Scientist: The target is a PRD domain-containing protein from Bacillaceae: MKLEEYIERLRILLEQEVITTKSYEVALEAYNELLKVLNKTEVTQAEMLFTHLPMALTRINNEYIVEGPVKEIVDEIMNSKHFAIAKSQVDIIEENWGNVLPQGEKDFLYLHYTTVLDLNL

The starting binder is a nanobody, numbered sequentially along its chain: QVQLQESGGGLVQPGGSLRLSCAASGFTFSEKDMYWVRQAPEKGLEWVSTIFGEENFKYYKDSVKGRFTVSRDNAKNTLYLQMNSLKPEDAAQYYCATRESGGNGISYRGQGTQVTVSS

In silico complex, binder last:
């Protein structure tokens, strides 16, 4: 998925009021940060992560709390080859969001990021 | 109320393949994350793979990645595990499972199906 394609998807979600303006902005910046760490102009199989991310941020803004992945999956994520990079990307998202993200949402982001990083690094 | 029934196990040689099925009822199958877990003799329950609520996100234990494929057919309320390049360490009773109600763990409700890999 190229940056222009992602911008169009985000614009549609924002116009349909599925996501907030803040969620749009943070998700767009997160896509750019991933392109930088990959040193690429597009990301293979990024659609699930980058649809999930603005939806998760919008849930947090609406105070809707999700349970994180089951503990067995969290353990697997922590042992992932690219967990350190995934954590760094999620830390940037949290900083740009301006508030602490619930751990359950962060754990799902780690799961998505490690999966995408495995396919693109 | 939740019912899960596994099938498709059997005896294979190392490097062989098996396809497991899990028939599900008593819940809204398409909305649930579904899990494959296994238990070998003298070992605890081991998570193997997950397919999240919509058929578009799959996650695997590292030791089976590239060899196993999880899938689901929401119209048939059926979960599948394609197991290729089977190894002796894959021999186990295999269960399909759901998340524990109100918990952060995995539970199974069927009798499982036996996978045996003979050297």
């Amino acid at each position: 998925m190229k940056l222009e394609e992602y911008i169009e998807r985000l614009r549609i979600l924002l116009e349909q009021e599925v996501i907030t303006t803040k969620s749009y902005e943070v998700a767009l910046e997160a896509y750019n940060e991933l392109l930088k760490v990959l040193n690429k102009t597009e990301v293979t199989q990024a659609e699930m992560l980058f649809t999930h991310l603005p939806m998760a941020l919008t849930r947090i803004n609406n105070e809707y709390i999700v349970e994180g992945p089951v503990k067995e999956i969290v353990d697997e994520i922590m042992n992932s080859k690219h967990f350190a990079i995934a954590k760094s990307q999620v830390d940037i998202i949290e900083e740009n969001w301006g508030n602490v993200l619930p751990q359950g949402e962060k754990d799902f982001l780690y799961l998505h990021y490690t999966t995408v990083l495995d396919l693109n690094l | 109320q939740v019912q899960l029934q596994e099938s498709g196990g059997g005896l294979v040689q190392p490097g062989g393949s098996l396809r497991l099925s899990c028939a599900a009822s008593g819940f809204t199958f398409s909305e649930k994350d579904m899990y494959w877990v296994r238990q070998a003799p003298e070992k605890g329950l081991e998570w193997v793979s997950t397919i999240f609520g919509e058929e578009n996100f799959k996650y695997y234990k590292d030791s089976v990645k590239g060899r196993f494929t999880v899938s689901r057919d929401n119209a048939k309320n059926t979960l599948y595990l394609q197991m290729n390049s089977l190894k002796p360490e894959d021999a186990a009773q295999y269960y399909c499972a759901t998340r524990e109600s109100g918990g952060n763990g995995i539970s199974y409700r069927g009798q499982g199906t036996q996978v045996t890999v003979s050297s």

Colleague: All the structures and binding effects discussed here are computed, and none is measured.

Scientist: What do Y35I and F52Y do to the binder?

Colleague: Predicted affinity decreases sharply. Binder Y35 in CDR1 rests against target V70, and binder F52 in CDR2 against target I73 and L111. With both changed, the nanobody cannot be placed reliably, and this pair does not tell us which swap is responsible.

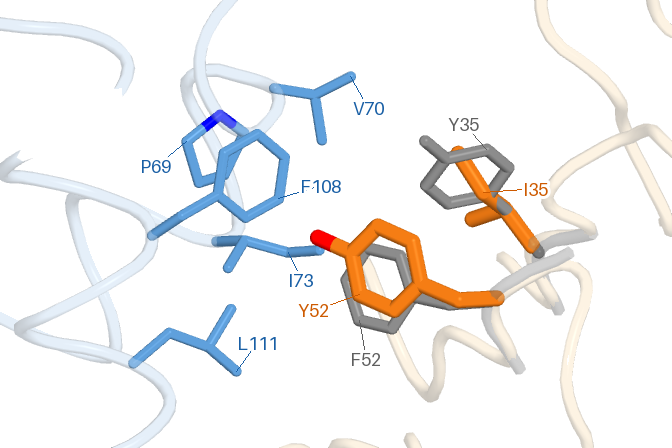
Y35I and F52Y overlaid on the earlier pose near target V70, I73 and L111, with old side chains gray, new ones orange and target residues blue. Throughout, dashed lines are the polar contacts of just the one model drawn; the description keeps to bonds found in a majority of the models.

Scientist: What about N56F?

Colleague: Computed binding goes down. Binder N56 has no stable target partner, yet phenylalanine there makes the binding mode uncertain. The contacts do not explain the loss.

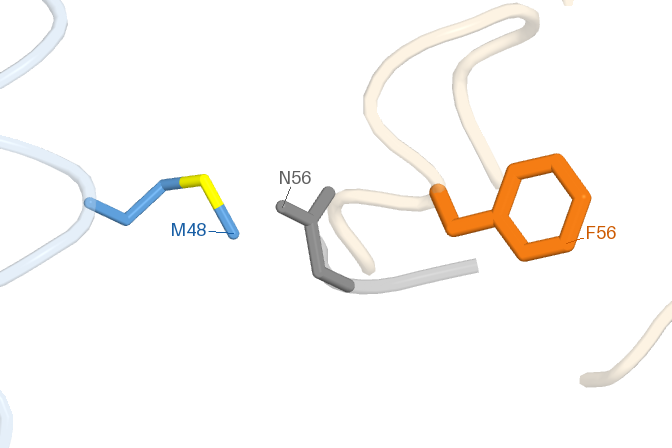
N56F near target M48.

Scientist: And Y35L with Y59M?

Colleague: Predicted binding is weaker. One binder tyrosine meets target V70, while the other lies across target I73, E76, I77 and L111. Aliphatic side chains may cover these surfaces less well, but the new arrangement is too uncertain to tell.

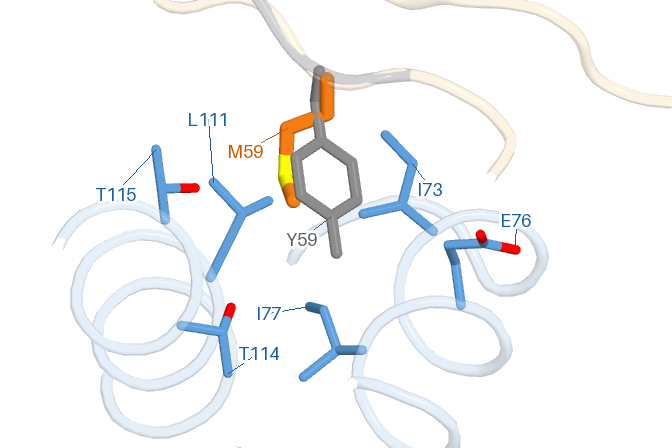
Y59M overlaid on the earlier pose near target I73, E76, I77 and L111.

Scientist: How does Y35I fare alone?

Colleague: It is predicted to be strongly deleterious, and the design has no dependable placement. This swap therefore suffices for a large loss, perhaps because the short, branched isoleucine cannot reach target V70 as the ring does.

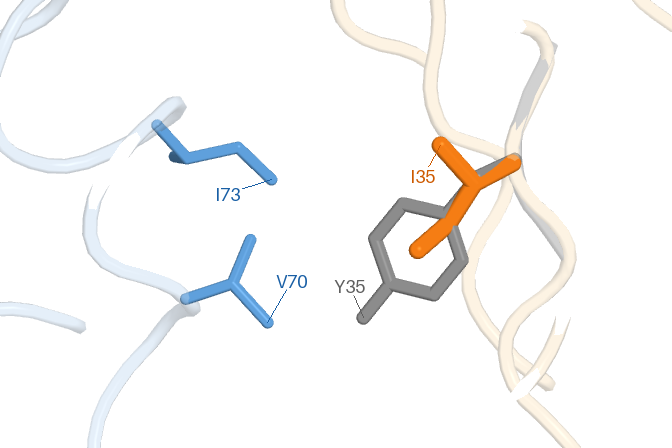
Y35I overlaid on the earlier pose near target V70 and I73.

Scientist: What happens with N56G and R99K?

Colleague: Predicted affinity decreases, and the binding mode becomes unclear. Binder R99 in CDR3 forms a salt bridge with target E67, hydrogen bonds to the G68 backbone and leans against V70. Lysine keeps the charge but may not reproduce that geometry. Glycine at binder position 56 could also loosen CDR2.

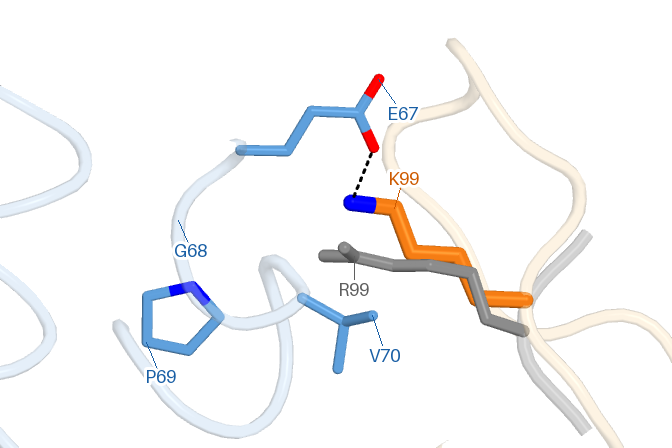
R99K near target E67, G68 and V70.

Scientist: How about F57Y with N104P?

Colleague: Computed binding goes down steeply, leaving no trustworthy pose. Binder F57 sits among target M48, L111, H112 and T115, where an added hydroxyl may fit poorly. Binder N104 shares a backbone hydrogen bond with target K71, which proline's constrained backbone could disturb. Either swap could be at fault.

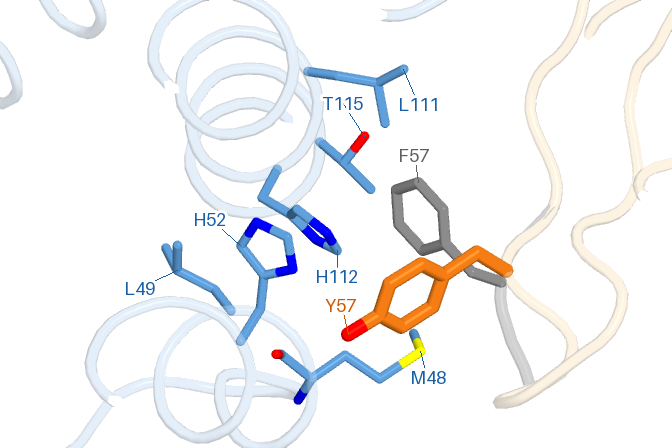
F57Y overlaid on the earlier pose near target M48, L111, H112 and T115.

Scientist: What does G105T do to the starting design?

Colleague: Predicted affinity increases, making this the best design so far. Binder G105 in CDR3 only grazes target V70 and E72, whereas threonine hydrogen bonds to E72. Giving that acidic residue a partner plausibly helps. A close approach between two negative charges, binder D62 and target E76, also disappears.

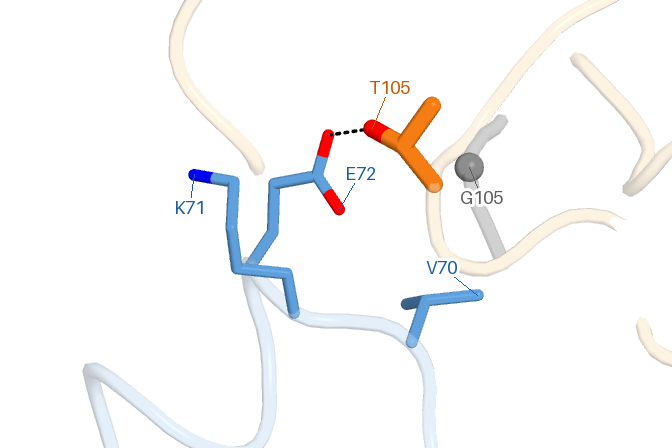
G105T near target V70, K71 and E72.

Scientist: Keeping T105, what about F57I and N104F?

Colleague: Predicted binding is much weaker, and the new contacts are uncertain. Isoleucine removes the ring lying against target M48, L111, H112 and T115, while phenylalanine adds bulk beside the backbone bond to target K71. Their effects cannot be separated.

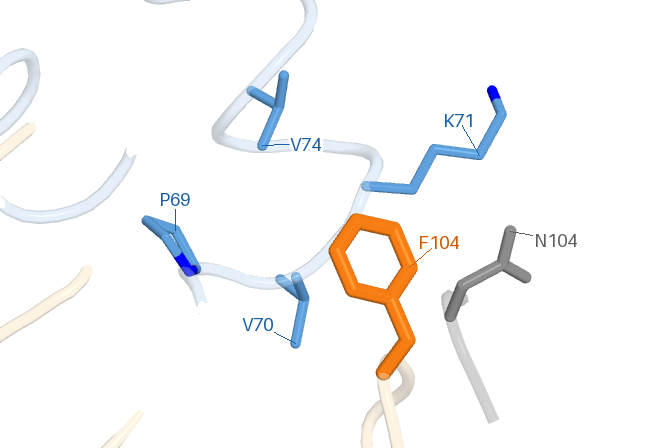
N104F near target P69, V70, K71 and V74.

Scientist: And R99L?

Colleague: Predicted affinity decreases greatly, with no settled binding mode. Leucine is hydrophobic enough for target V70, but its side chain can neither pair with target E67 nor donate a hydrogen bond to G68. Those polar interactions appear important.

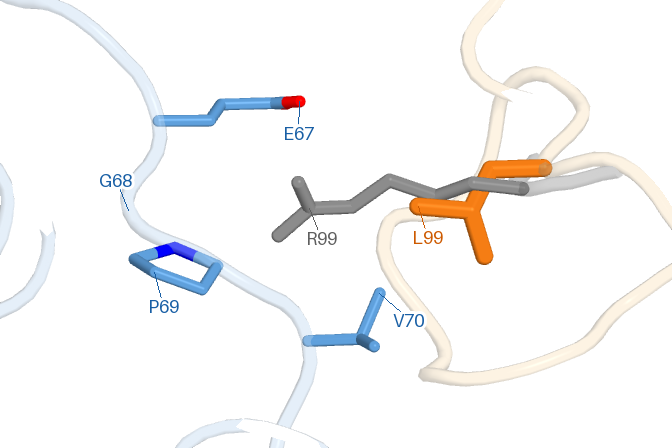
R99L overlaid on the earlier pose near target E67, G68 and V70.

Scientist: What about R99Y?

Colleague: That is also predicted to be highly deleterious, and the placement is again unreliable. Tyrosine can donate a hydrogen bond, but the target loop at E67 and G68 seems to prefer arginine's charged, forked tip.

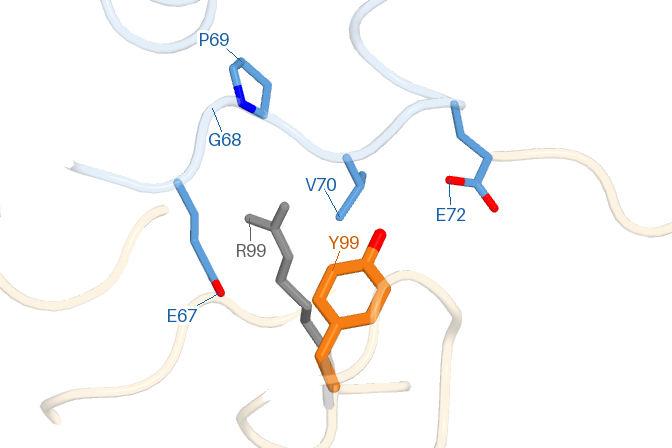
R99Y overlaid on the earlier pose near target E67, G68 and V70.

Scientist: How do G53A and Y59R fare?

Colleague: Computed binding goes up, and both swaps join T105 in the best design so far. Binder A53, like the glycine, has no lasting target contact. Binder R59 keeps tyrosine's contact with target L111 but trades the other packing for a salt bridge to target E76 and hydrogen bonds to T114, T115 and the L111 backbone.

Elsewhere, binder W47 leaves target E72, binder K61 and D62 lose their bonds to target E76, and the charge of D62 again sits near E76. This design alone cannot assign the gain to either swap.

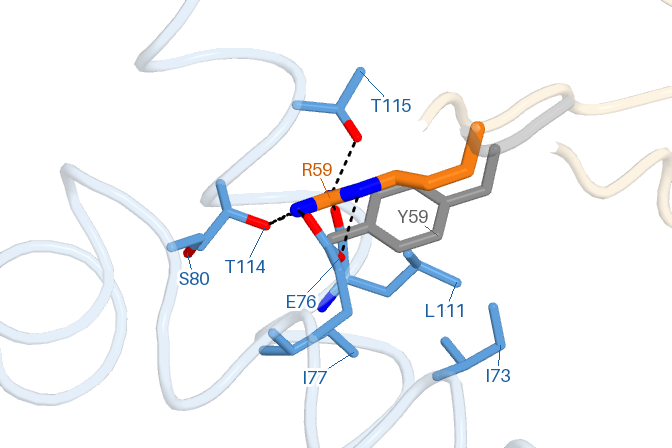
Y59R near target E76, L111, T114 and T115.

Scientist: From there, what do F52W and R99K do?

Colleague: Predicted binding is far weaker, and the nanobody's position becomes doubtful. Binder F52 now lies against target F108 and L111, where tryptophan may be too large. Lysine may also fail to span target E67 and G68 as arginine does.

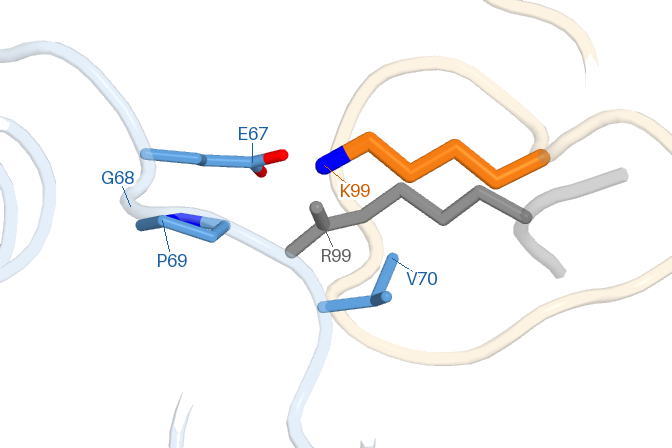
R99K beside target E67, G68, P69 and V70.

Scientist: And Y35M with R99Y?

Colleague: Computed binding goes down heavily, without a reliable pose. Both original binder residues touch target V70, and the arginine also pairs with target E67. R99Y alone already gives a large loss, so this says little about methionine.

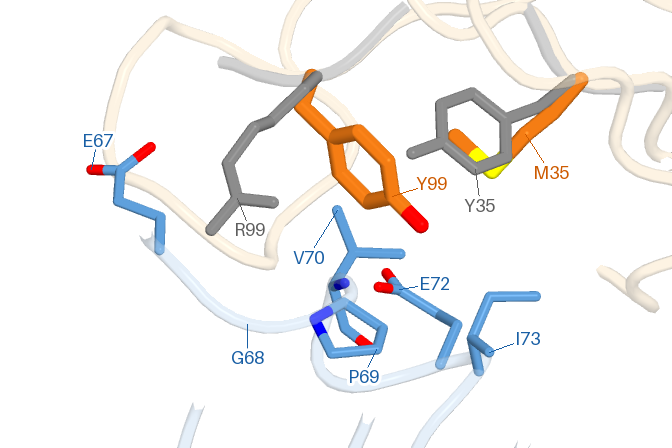
Y35M and R99Y overlaid on the earlier pose near target E67, V70 and I73.

Scientist: What about E54D with N104S?

Colleague: Predicted affinity decreases sharply. Neither acid at binder position 54 holds a steady target contact here, and serine preserves the backbone hydrogen bond to target K71. The contacts leave this loss unexplained.

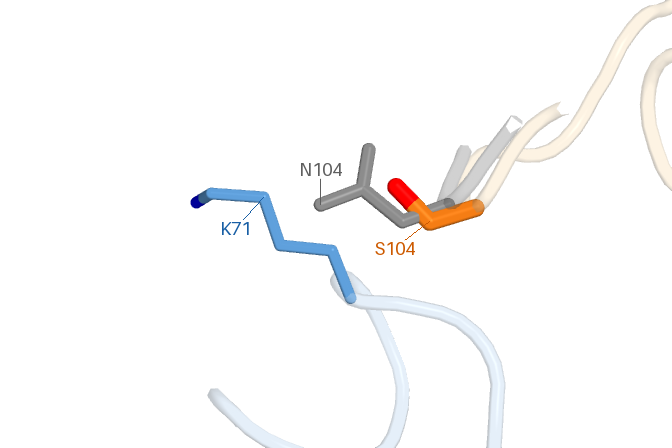
N104S near target K71.

Scientist: What happens with R59Y in the binder?

Colleague: It is predicted to be neutral, so the best design so far keeps arginine. Tyrosine gives up the polar network and lies across target I73, E76, I77 and L111 again. Binder W47 regains target E72, and binder K61 and D62 regain their bonds to target E76. The two arrangements seem comparable, which suggests that G53A contributes to the earlier gain, perhaps by shaping CDR2.

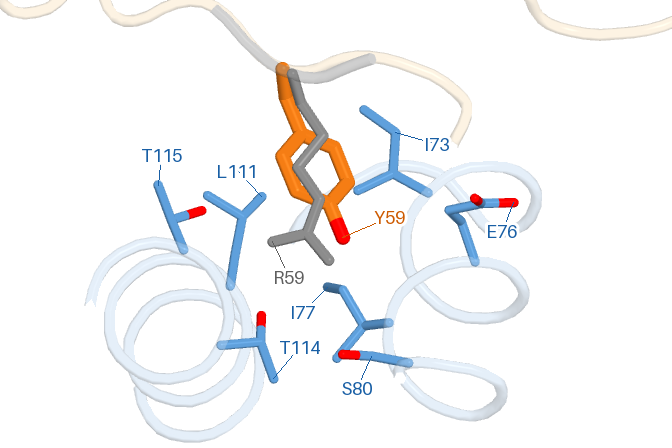
Binder R59Y near target I73, E76, I77 and L111.

Scientist: How about E55L and T105H?

Colleague: The pair is predicted to be beneficial, and both are carried forward. Binder E55 only brushes target M48, while leucine settles against M48 and T51, a reasonable home for a nonpolar side chain. Binder H105 keeps a hydrogen bond to target E72 and adds packing against K71 and E72. Binder E54 also gains a hydrogen bond to target H52 and a salt bridge with target R59. Either swap or both could supply the benefit.

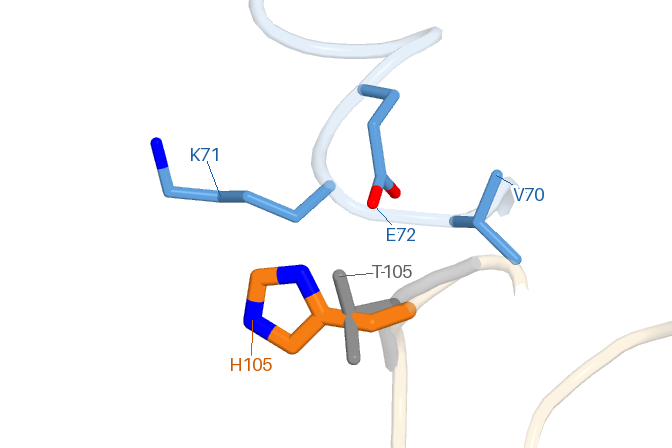
T105H near target V70, K71 and E72.

Scientist: What do L55W and N56F do?

Colleague: Predicted binding is weaker. Tryptophan retains target M48 but loses T51, and phenylalanine lacks even asparagine's faint touch on target M48. Binder E54 also loses its bonds to target H52 and R59, so the added bulk may unseat this part of CDR2.

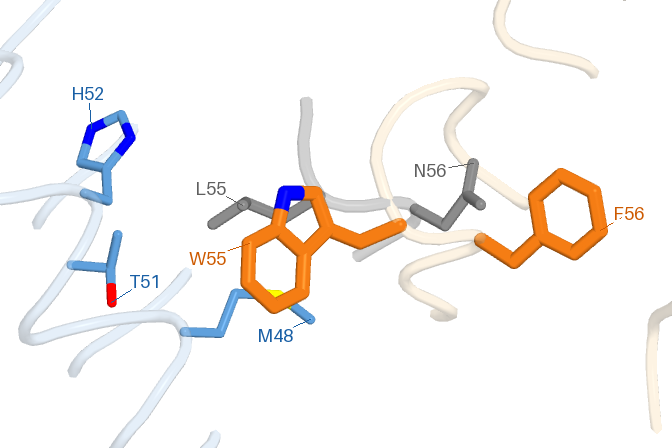
L55W and N56F near target M48, T51 and H52.

Scientist: And F52Y with L55N?

Colleague: Computed binding goes down by a wide margin. Binder Y52 still meets target F108 and L111, but binder N55 scarcely reaches target M48 and loses T51. The nanobody shifts, and its E54 loses the salt bridge to target R59. Both swaps add polarity beside hydrophobic residues, a plausible cause.

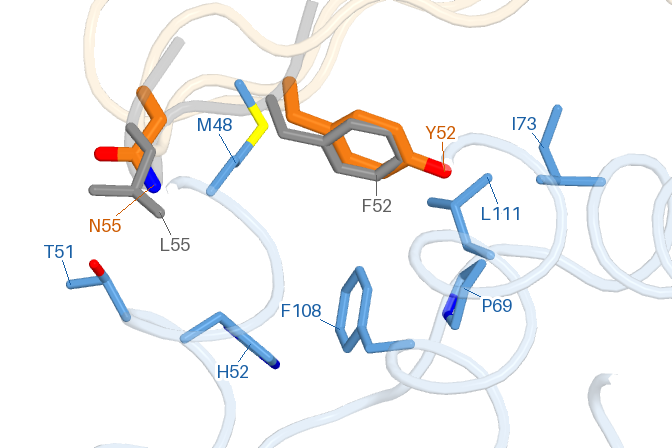
F52Y and L55N near target M48, T51, F108 and L111.

Scientist: Which design is best overall?

Colleague: The one carrying G53A, E55L, Y59R and G105H relative to the start. Its predicted binding is far stronger, and its interface is modelled with confidence.

Its sequence is: QVQLQESGGGLVQPGGSLRLSCAASGFTFSEKDMYWVRQAPEKGLEWVSTIFAELNFKRYKDSVKGRFTVSRDNAKNTLYLQMNSLKPEDAAQYYCATRESGGNHISYRGQGTQVTVSS

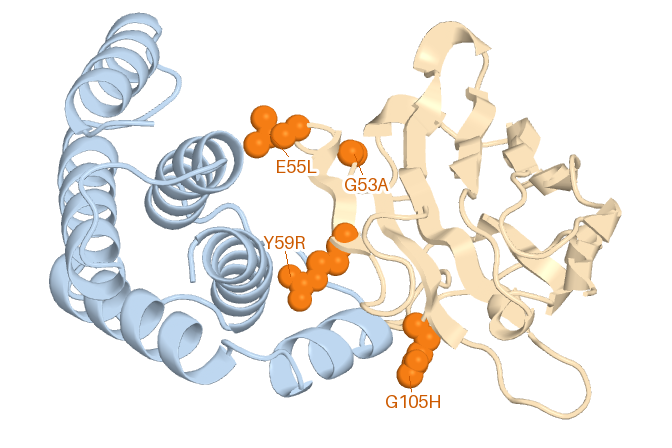
The whole final complex, with the target pale blue, the binder pale orange and side chains that differ from the start as orange spheres.

Scientist: What does this target want from a binder?

Colleague: Around target V70, the predictions favor tyrosine at binder position 35 and arginine at 99, which also engages target E67 and G68. Single swaps support both choices. At binder 105, they favor a hydrogen-bonding side chain for target E72, such as threonine or histidine.

In CDR2, they favor phenylalanines at 52 and 57 and leucine at 55 against the largely hydrophobic surface around target M48, F108 and L111, with alanine at binder 53, though this evidence comes from paired swaps. Binder 59 accepts either arginine's polar network or tyrosine's packing. Binder E54 and N104 are best retained, since even conservative swaps made together are costly. Binder W47, K65 and I106 also contact the target, but no swap tests them.

The predictions disfavor isoleucine at binder 35, replacing arginine at 99 and phenylalanine at 56. More tentatively, they argue against extra bulk or polarity at binder 52 and 55, and against altering the ring at 57.